The target is a relaxase/mobilization nuclease domain-containing protein from Campylobacter concisus, possibly a single domain of it. Its site joins an acidic loop and helix to a neighbouring strand.

Target sequence: MLVKFLRTYTGGGLGSINYLLNERKAAGTARVIKGDENLTRAIIKGITYKQKTCFGVLSFEEKYDFLTEEQKLKIIKDFERALLGEYMLERTNVLWVEHSDKDGRLELNFLIPKR

Starting antibody Fv: VH: DVQLQESGPSLVKPSQTLSLTCSVTGDSITSKHWSWIRKFPGNRLEYMGYVMYNGNTSYNPSLKSRISITRDTSKNQYYLDLNSVTTEDTATYYCANYRGAYWGQGTLVTVSA VL: DIVLTQSPATLSVTPGNSVSLSCRASQSVYRVLHWYQQKSHESPRLLIKFANQRQSGIPSRFSGSGSGTDFTLSINSVETEDFGMYFCQQLVKSPHTFGGGTKLEIK

Structure prediction before any mutation:
Amino acid sequence: MLVKFLRTYTGGGLGSINYLLNERKAAGTARVIKGDENLTRAIIKGITYKQKTCFGVLSFEEKYDFLTEEQKLKIIKDFERALLGEYMLERTNVLWVEHSDKDGRLELNFLIPKR
Amino acid sequence: DVQLQESGPSLVKPSQTLSLTCSVTGDSITSKHWSWIRKFPGNRLEYMGYVMYNGNTSYNPSLKSRISITRDTSKNQYYLDLNSVTTEDTATYYCANYRGAYWGQGTLVTVSA
Amino acid sequence: DIVLTQSPATLSVTPGNSVSLSCRASQSVYRVLHWYQQKSHESPRLLIKFANQRQSGIPSRFSGSGSGTDFTLSINSVETEDFGMYFCQQLVKSPHTFGGGTKLEIK
Repeated sequence: MLVKFLRTYTGGGLGSINYLLNERKAAGTARVIKGDENLTRAIIKGITYKQKTCFGVLSFEEKYDFLTEEQKLKIIKDFERALLGEYMLERTNVLWVEHSDKDGRLELNFLIPKR
Repeated sequence: DVQLQESGPSLVKPSQTLSLTCSVTGDSITSKHWSWIRKFPGNRLEYMGYVMYNGNTSYNPSLKSRISITRDTSKNQYYLDLNSVTTEDTATYYCANYRGAYWGQGTLVTVSA
Repeated sequence: DIVLTQSPATLSVTPGNSVSLSCRASQSVYRVLHWYQQKSHESPRLLIKFANQRQSGIPSRFSGSGSGTDFTLSINSVETEDFGMYFCQQLVKSPHTFGGGTKLEIK
């Protein structure tokens, strides 16, 4: 598992959501695993400063089918706890999108609106 | 194209072990996770458990003292053993992949004296 | 165990009309919820995976929505081949429980 933090799109985070989900040519290779896309968009729209999101990816060598949904959710929850800590964990909205368009390898993308 | 076929006895006596085979064609059983599911009279579905691509298993806790799911990668088959059956284990048994895209046709197993 | 409650238990509809079937989970299953159709004497058929993704080969009149605990399967313009049982399943926590089903029948 390799962790990367990515550049936020100039659209204030909405471009990042569009990139994660609106790539419909890879539609069979993207899905929301955890979080709420609509809530995330609404939170981002309420942010007044220029850089509105933290964006990153967990990259795996494994194919997306080799992990069960339970295993993926455990990785996600453990990562959220490590990144945010116990206090902020319950106070932070995180959108998670699975991609598998690189030869079926699992990628877990996360988008966090900055508050 | 992936196909699954259940095989085994249609009648099992109480207290015996119910043993079923799922034969998989069109894919290797090491490429996916594989499940056993049963349907009781009255249209209630019960998830029994699965075997992962690497051979690790997960079982329904209600069955965990009685269930075993194993596989033979050289035959491209996986198996269900359910010990100490009662008439309440009478059901149609299905094999399916973990994600539910492929199902066998099902086999009715009746537990009766 | 995560309990999935499907409602209504039976839904009578005239072909050509549209329907919605409900599945409610006892705790969040995020979007890890599948919908199946099962006709008499057939195996379950996957319709919708991950709450809202239509499985390959499934007609566009089927759609799914929801996340968390509340999920809906919608069928626009029901056809005669659509009658049968419909089940939801969660894959968040073992055992990967099914709902009790909704029977869709001709009115």

All structures and binding outcomes here come from computation, and none has been measured. Numbering runs sequentially along each chain. Antibody residues are labelled heavy-chain or light-chain, and unlabelled residues are the target's.

The first design changes heavy-chain Ser31 to Asp, Tyr50 to Phe and Tyr98 to Lys. The serine grazes Phe66, both tyrosines rest on Thr68, and heavy-chain Tyr98 hydrogen-bonds to the Glu69 backbone. The combination is expected to hurt greatly. No reliable binding arrangement emerges, perhaps because the aromatic cover over Thr68 is disturbed.

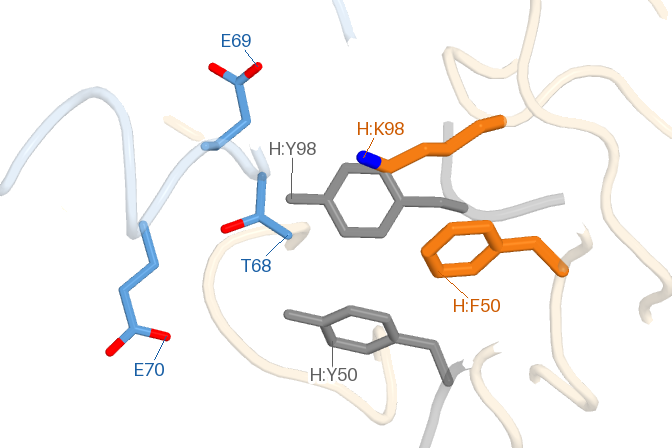
Heavy-chain Tyr98 to Lys and Tyr50 to Phe, old side chains gray and new orange, with target Thr68, Glu69 and Glu70 in blue. Each close-up shows one of several predicted models, with close polar atoms joined by dashes; the description keeps to bonds found in a majority of the models.

Again from the start, the second design changes heavy-chain Arg99 to His and light-chain Val32 to Tyr. The arginine touches Tyr64 and Asp65 and salt-bridges Glu69, but lies near the target's positive Arg31 and Lys72. The valine contacts Glu69. A much weaker binder is expected. Its placement is uncertain, and the tyrosine may be too bulky.

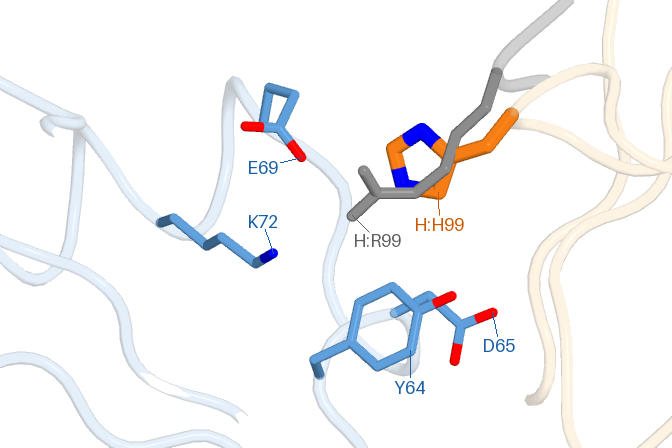
Heavy-chain Arg99 to His beside target Tyr64, Asp65, Glu69 and Lys72.

Next come light-chain Tyr30 to Glu, Arg31 to Gln and Leu91 to Lys. The tyrosine lies against Lys34, Leu73 and Lys77, hydrogen-bonding to the last. The arginine meets target Val32, and the leucine skims Glu69 and Glu70. These mutations are predicted to be very harmful. The model finds no convincing complex, possibly for want of the tyrosine's broad contact.

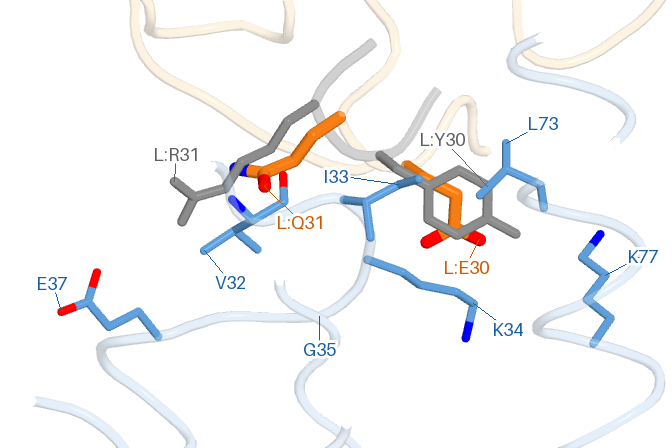
Light-chain Tyr30 to Glu and Arg31 to Gln near target Val32, Lys34, Leu73 and Lys77.

The fourth design combines heavy-chain Tyr53 to Arg with light-chain Arg31 to Lys and Lys93 to Asn. The original residues touch, respectively, target Phe66, Val32 and, faintly, Glu70. The set is predicted to be harmless but no improvement, and is dropped. The new arginine still covers Phe66, suggesting that a ring is dispensable there, although heavy-chain His33 loses that contact and the new lysine only grazes target Val32.

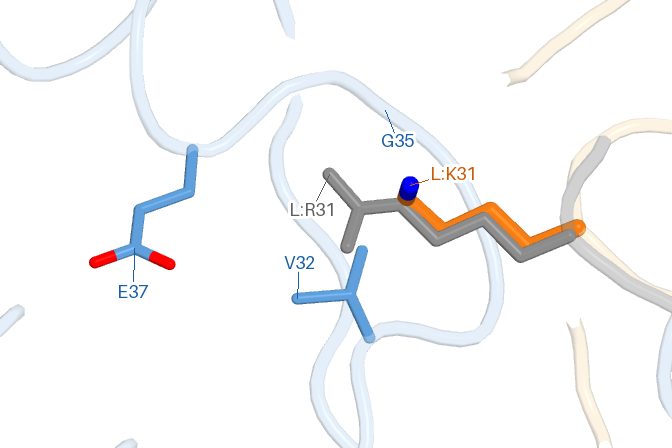
Light-chain Arg31 to Lys near target Val32, Gly35 and Glu37.

Light-chain Tyr30 to Arg, Val32 to Asn and His96 to Arg alter the contact spanning Lys34, Leu73 and Lys77, the packing against Glu69, and a hydrogen bond to Glu70. Together they are expected to hurt severely. No dependable structure results, though arginine near two target lysines plausibly meets repulsion.

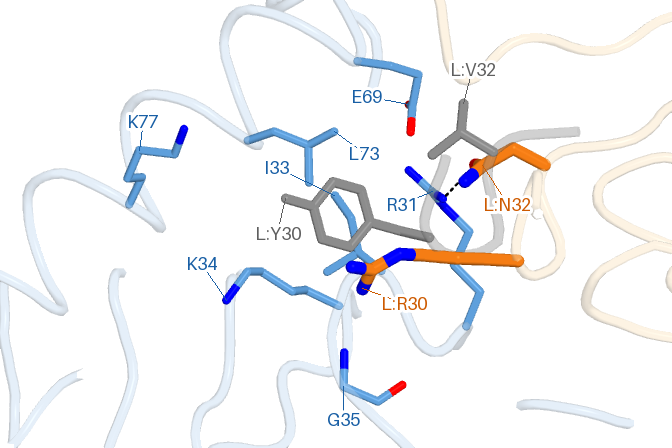
Light-chain Tyr30 to Arg and Val32 to Asn near target Lys34, Glu69, Leu73 and Lys77.

The sixth design changes heavy-chain Tyr50 to Asp at Thr68, light-chain Tyr30 to Arg at the same lysine-flanked patch, and light-chain Arg31 to Glu at target Val32. It is expected to be a far weaker binder, leaving the start as the running best. Its contacts cannot be assigned, but removing both rings probably costs packing.

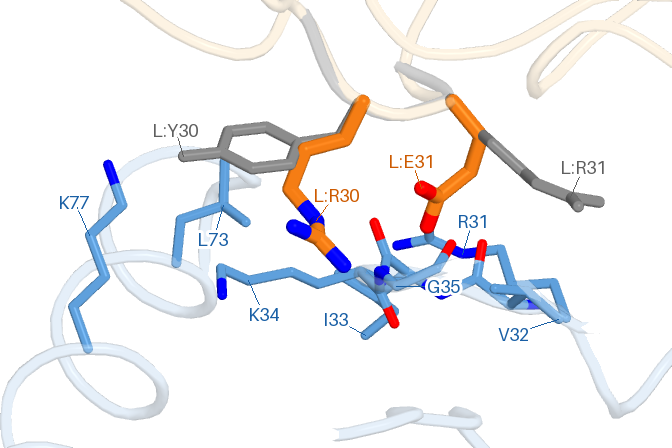
Light-chain Tyr30 to Arg and Arg31 to Glu, overlaid on the earlier design's pose, near target Val32, Lys34, Leu73 and Lys77.

Light-chain Val32 to Asn is then made alone, where valine rests against Glu69. This is expected to help, and the design becomes the running best. Asparagine keeps the contact and adds a hydrogen bond, while light-chain Leu91 also settles against Glu69. A small polar donor likely suits the carboxylate better than a hydrocarbon does.

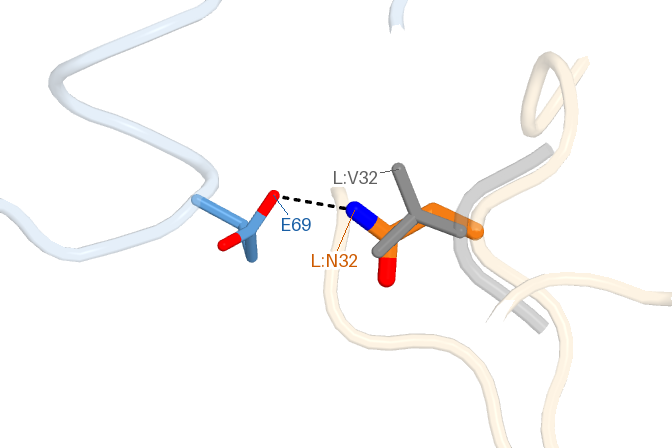
Light-chain Val32 to Asn beside target Glu69.

The eighth design adds heavy-chain His33 to Asn and light-chain Ser94 to Leu. The histidine bonds to the Asp65 backbone and touches Phe66 and Thr68, while the serine bonds to Glu70 through both backbone and side chain. The pair is predicted to be harmful and is discarded. Both positions retain only their backbone-mediated bonds, and light-chain Tyr30 releases Lys77. These losses apparently outweigh a new bond from heavy-chain Tyr98 to Glu70.

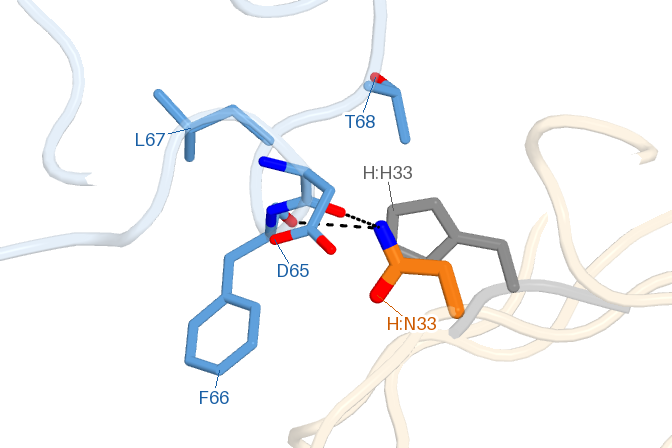
Heavy-chain His33 to Asn near target Asp65, Phe66, Leu67 and Thr68.

Heavy-chain His33 to Asn alone replaces the same contacts with Asp65, Phe66 and Thr68. A much weaker binder than the running best is expected. Asparagine bonds to the Phe66 backbone but lacks the ring's packing. The damage seems to spread, as heavy-chain Arg99 loses a salt bridge to Asp65 and light-chain Tyr30 its bond to Lys77.

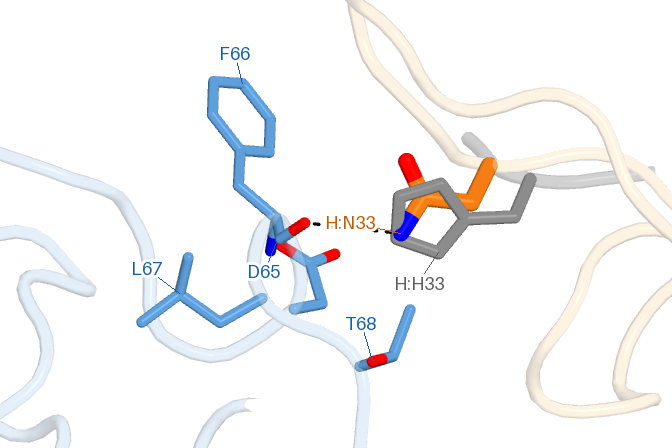
Heavy-chain His33 to Asn beside target Asp65 through Thr68.

The tenth design joins heavy-chain Met52 to Gln and Arg99 to Leu with light-chain Ser94 to Leu. The methionine touches Thr68 and Gln71, the arginine pairs with Asp65 and Glu69, and the serine bonds to Glu70. Predicted to be helpful, all three are carried forward. Glutamine keeps Thr68 and hydrogen-bonds to Gln71, and heavy-chain Tyr98 bonds to Glu70. Neither leucine makes much contact, and light-chain Arg31 loses a salt bridge to Glu37. The new bonds may contribute, as may relieved repulsion from target Arg31 and Lys72, but no mutation is isolated.

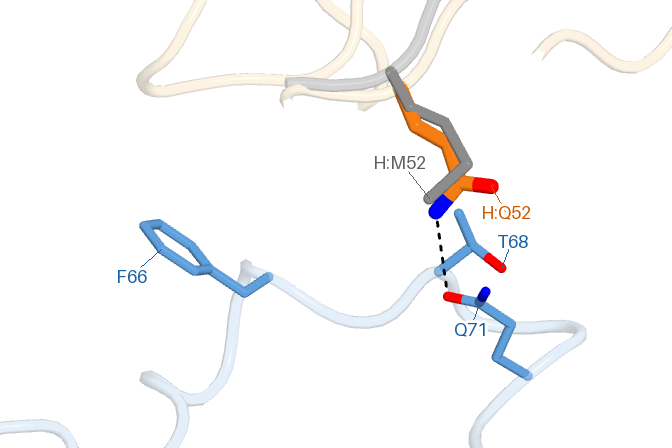
Heavy-chain Met52 to Gln near target Phe66, Thr68 and Gln71.

Light-chain Tyr30 to Glu and Leu91 to Asn follow, replacing the ring that spans Lys34, Leu73 and Lys77 and the leucine against Glu69. They are expected to hurt and are not kept. Asparagine maintains the Glu69 contact and light-chain Arg31 gains a bond to the Gly35 backbone, but glutamate reaches only Lys34. Opposite charge seems a poor substitute for the ring's reach.

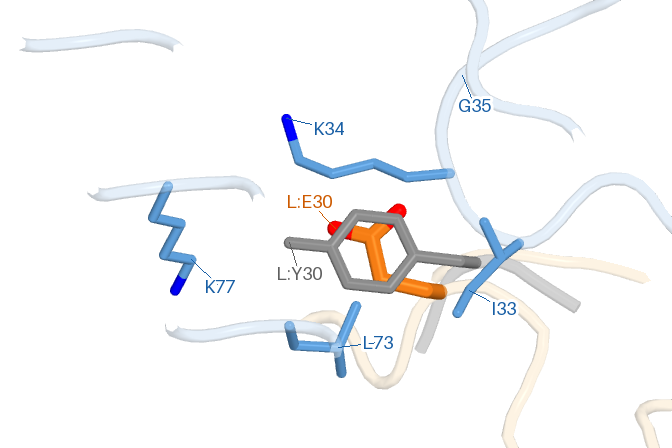
Light-chain Tyr30 to Glu near target Lys34, Leu73 and Lys77.

The twelfth design pairs heavy-chain His33 to Asn with light-chain Gln53 to Ile. Here histidine holds the Asp65 backbone and touches Phe66, while glutamine skims target Ala30 and Arg31. It is expected to be a stronger binder and becomes the running best. Asparagine now bonds to the backbones of both Asp65 and Phe66, and heavy-chain Gln52 also bonds to the latter. Isoleucine remains peripheral. The asparagine's value may therefore depend on its altered neighbours, although the pair shares the credit.

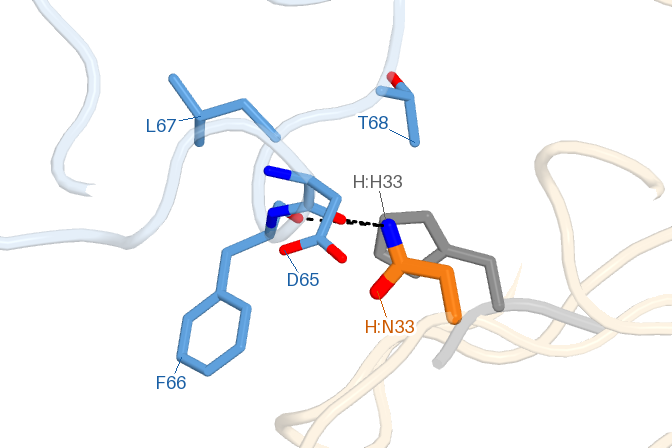
Heavy-chain His33 to Asn with target Asp65, Phe66, Leu67 and Thr68.

Light-chain Phe50 to Glu replaces a ring lying against target Arg31 and Glu69. The mutation is predicted to be very harmful. Glutamate salt-bridges that arginine but sits close to Glu69, where repulsion probably outweighs the gain. Light-chain Asn32 also loses its packing against Glu69, and light-chain Tyr30 its bond to Lys77.

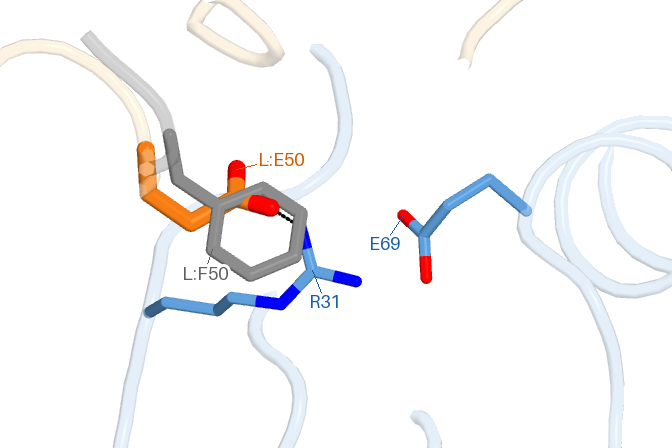
Light-chain Phe50 to Glu beside target Arg31 and Glu69.

Another design changes heavy-chain Ser31 to Leu and Lys32 to Leu, both at the edge of Phe66, and light-chain Arg31 to Ala, against target Val32. This is expected to hurt greatly. The leucines only brush the loop around Asp65, and alanine scarcely reaches target Val32. These small contact changes do not explain so large an effect.

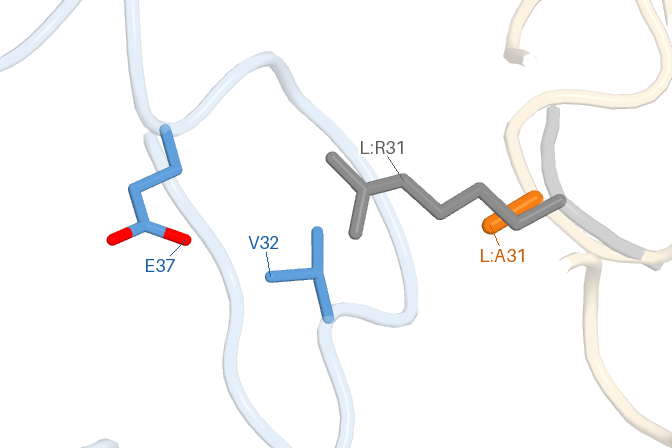
Light-chain Arg31 to Ala near target Val32 and Glu37.

Light-chain Ile53 to Ser changes a residue that just grazes target Arg31. It is predicted to be neutral, so isoleucine stays. Serine makes no lasting contact, while heavy-chain Tyr50 gains packing and a hydrogen bond at Glu70 and light-chain His96 loses packing there. The mutated position appears tolerant.

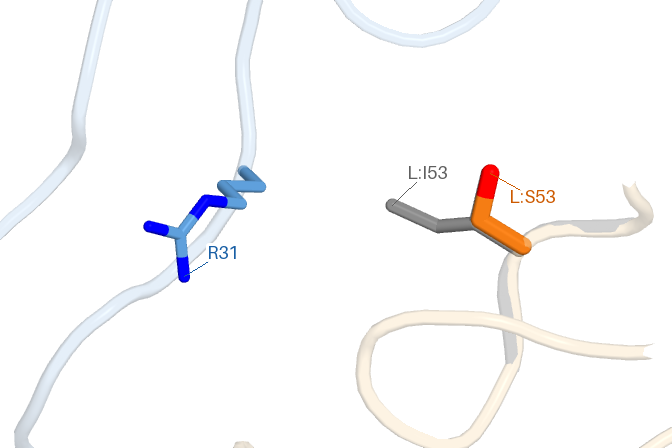
Light-chain Ile53 to Ser beside target Arg31.

The sixteenth design combines heavy-chain Gln52 to Glu with light-chain Tyr30 to Glu and Arg31 to Gln. The glutamine engages Phe66, Thr68 and Gln71, the tyrosine Lys34, Leu73 and Lys77, and the arginine target Val32. A far weaker binder is expected. Of these contacts only the Gln71 bond stays firm, and packing against Glu69 loosens. New contacts elsewhere, including a salt bridge from heavy-chain Lys32 to Asp65, apparently cannot compensate.

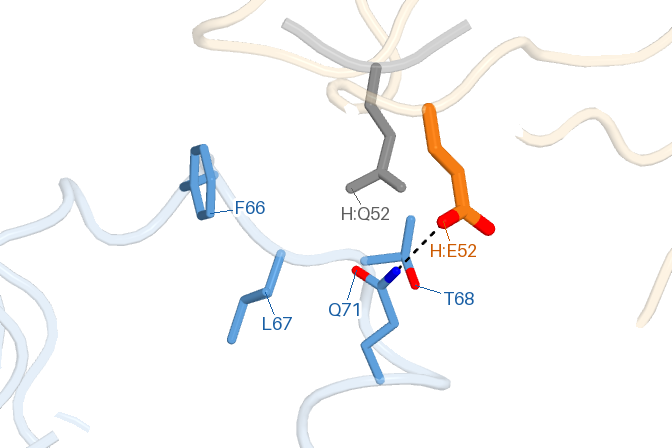
Heavy-chain Gln52 to Glu near target Phe66, Leu67, Thr68 and Gln71.

The overall best is the twelfth design, which has a confidently modelled interface and is expected to be a much stronger binder than the start. It carries heavy-chain His33 to Asn, Met52 to Gln and Arg99 to Leu, with light-chain Val32 to Asn, Gln53 to Ile and Ser94 to Leu.

Final sequence: VH: DVQLQESGPSLVKPSQTLSLTCSVTGDSITSKNWSWIRKFPGNRLEYMGYVQYNGNTSYNPSLKSRISITRDTSKNQYYLDLNSVTTEDTATYYCANYLGAYWGQGTLVTVSA VL: DIVLTQSPATLSVTPGNSVSLSCRASQSVYRNLHWYQQKSHESPRLLIKFANIRQSGIPSRFSGSGSGTDFTLSINSVETEDFGMYFCQQLVKLPHTFGGGTKLEIK

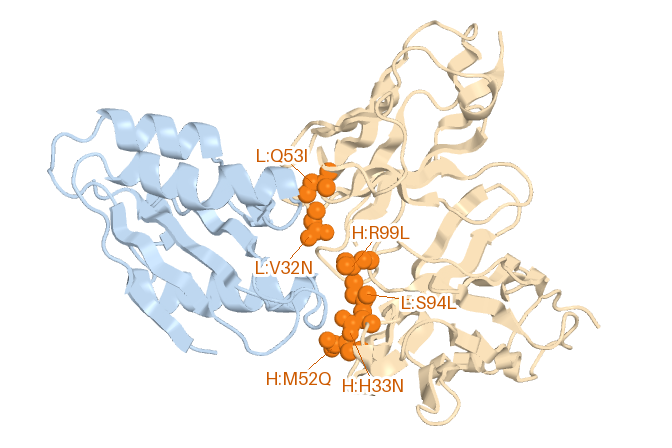
The final complex, target pale blue and binder pale orange, with side chains that differ from the start as orange spheres.

For this target, the predictions favor neutral hydrogen-bonding side chains framed by aromatic rings. Light-chain Asn32 at Glu69 has the clearest support. Light-chain His96 and heavy-chain Tyr98 bond to Glu70, and heavy-chain Gln52 and Asn33 hold Gln71 and the loop backbone, although that asparagine is favored only alongside the other retained mutations. Packing comes from light-chain Tyr30 over Lys34 and Leu73, light-chain Phe50 against target Arg31 and Glu69, a long side chain at light-chain position 31 against target Val32, and the heavy-chain tyrosines on Phe66 and Thr68. The predictions disfavor exchanging light-chain Tyr30 or Phe50 for charged residues, and less certainly heavy-chain Tyr50 or Tyr98, even where an opposite charge on the target lies within reach.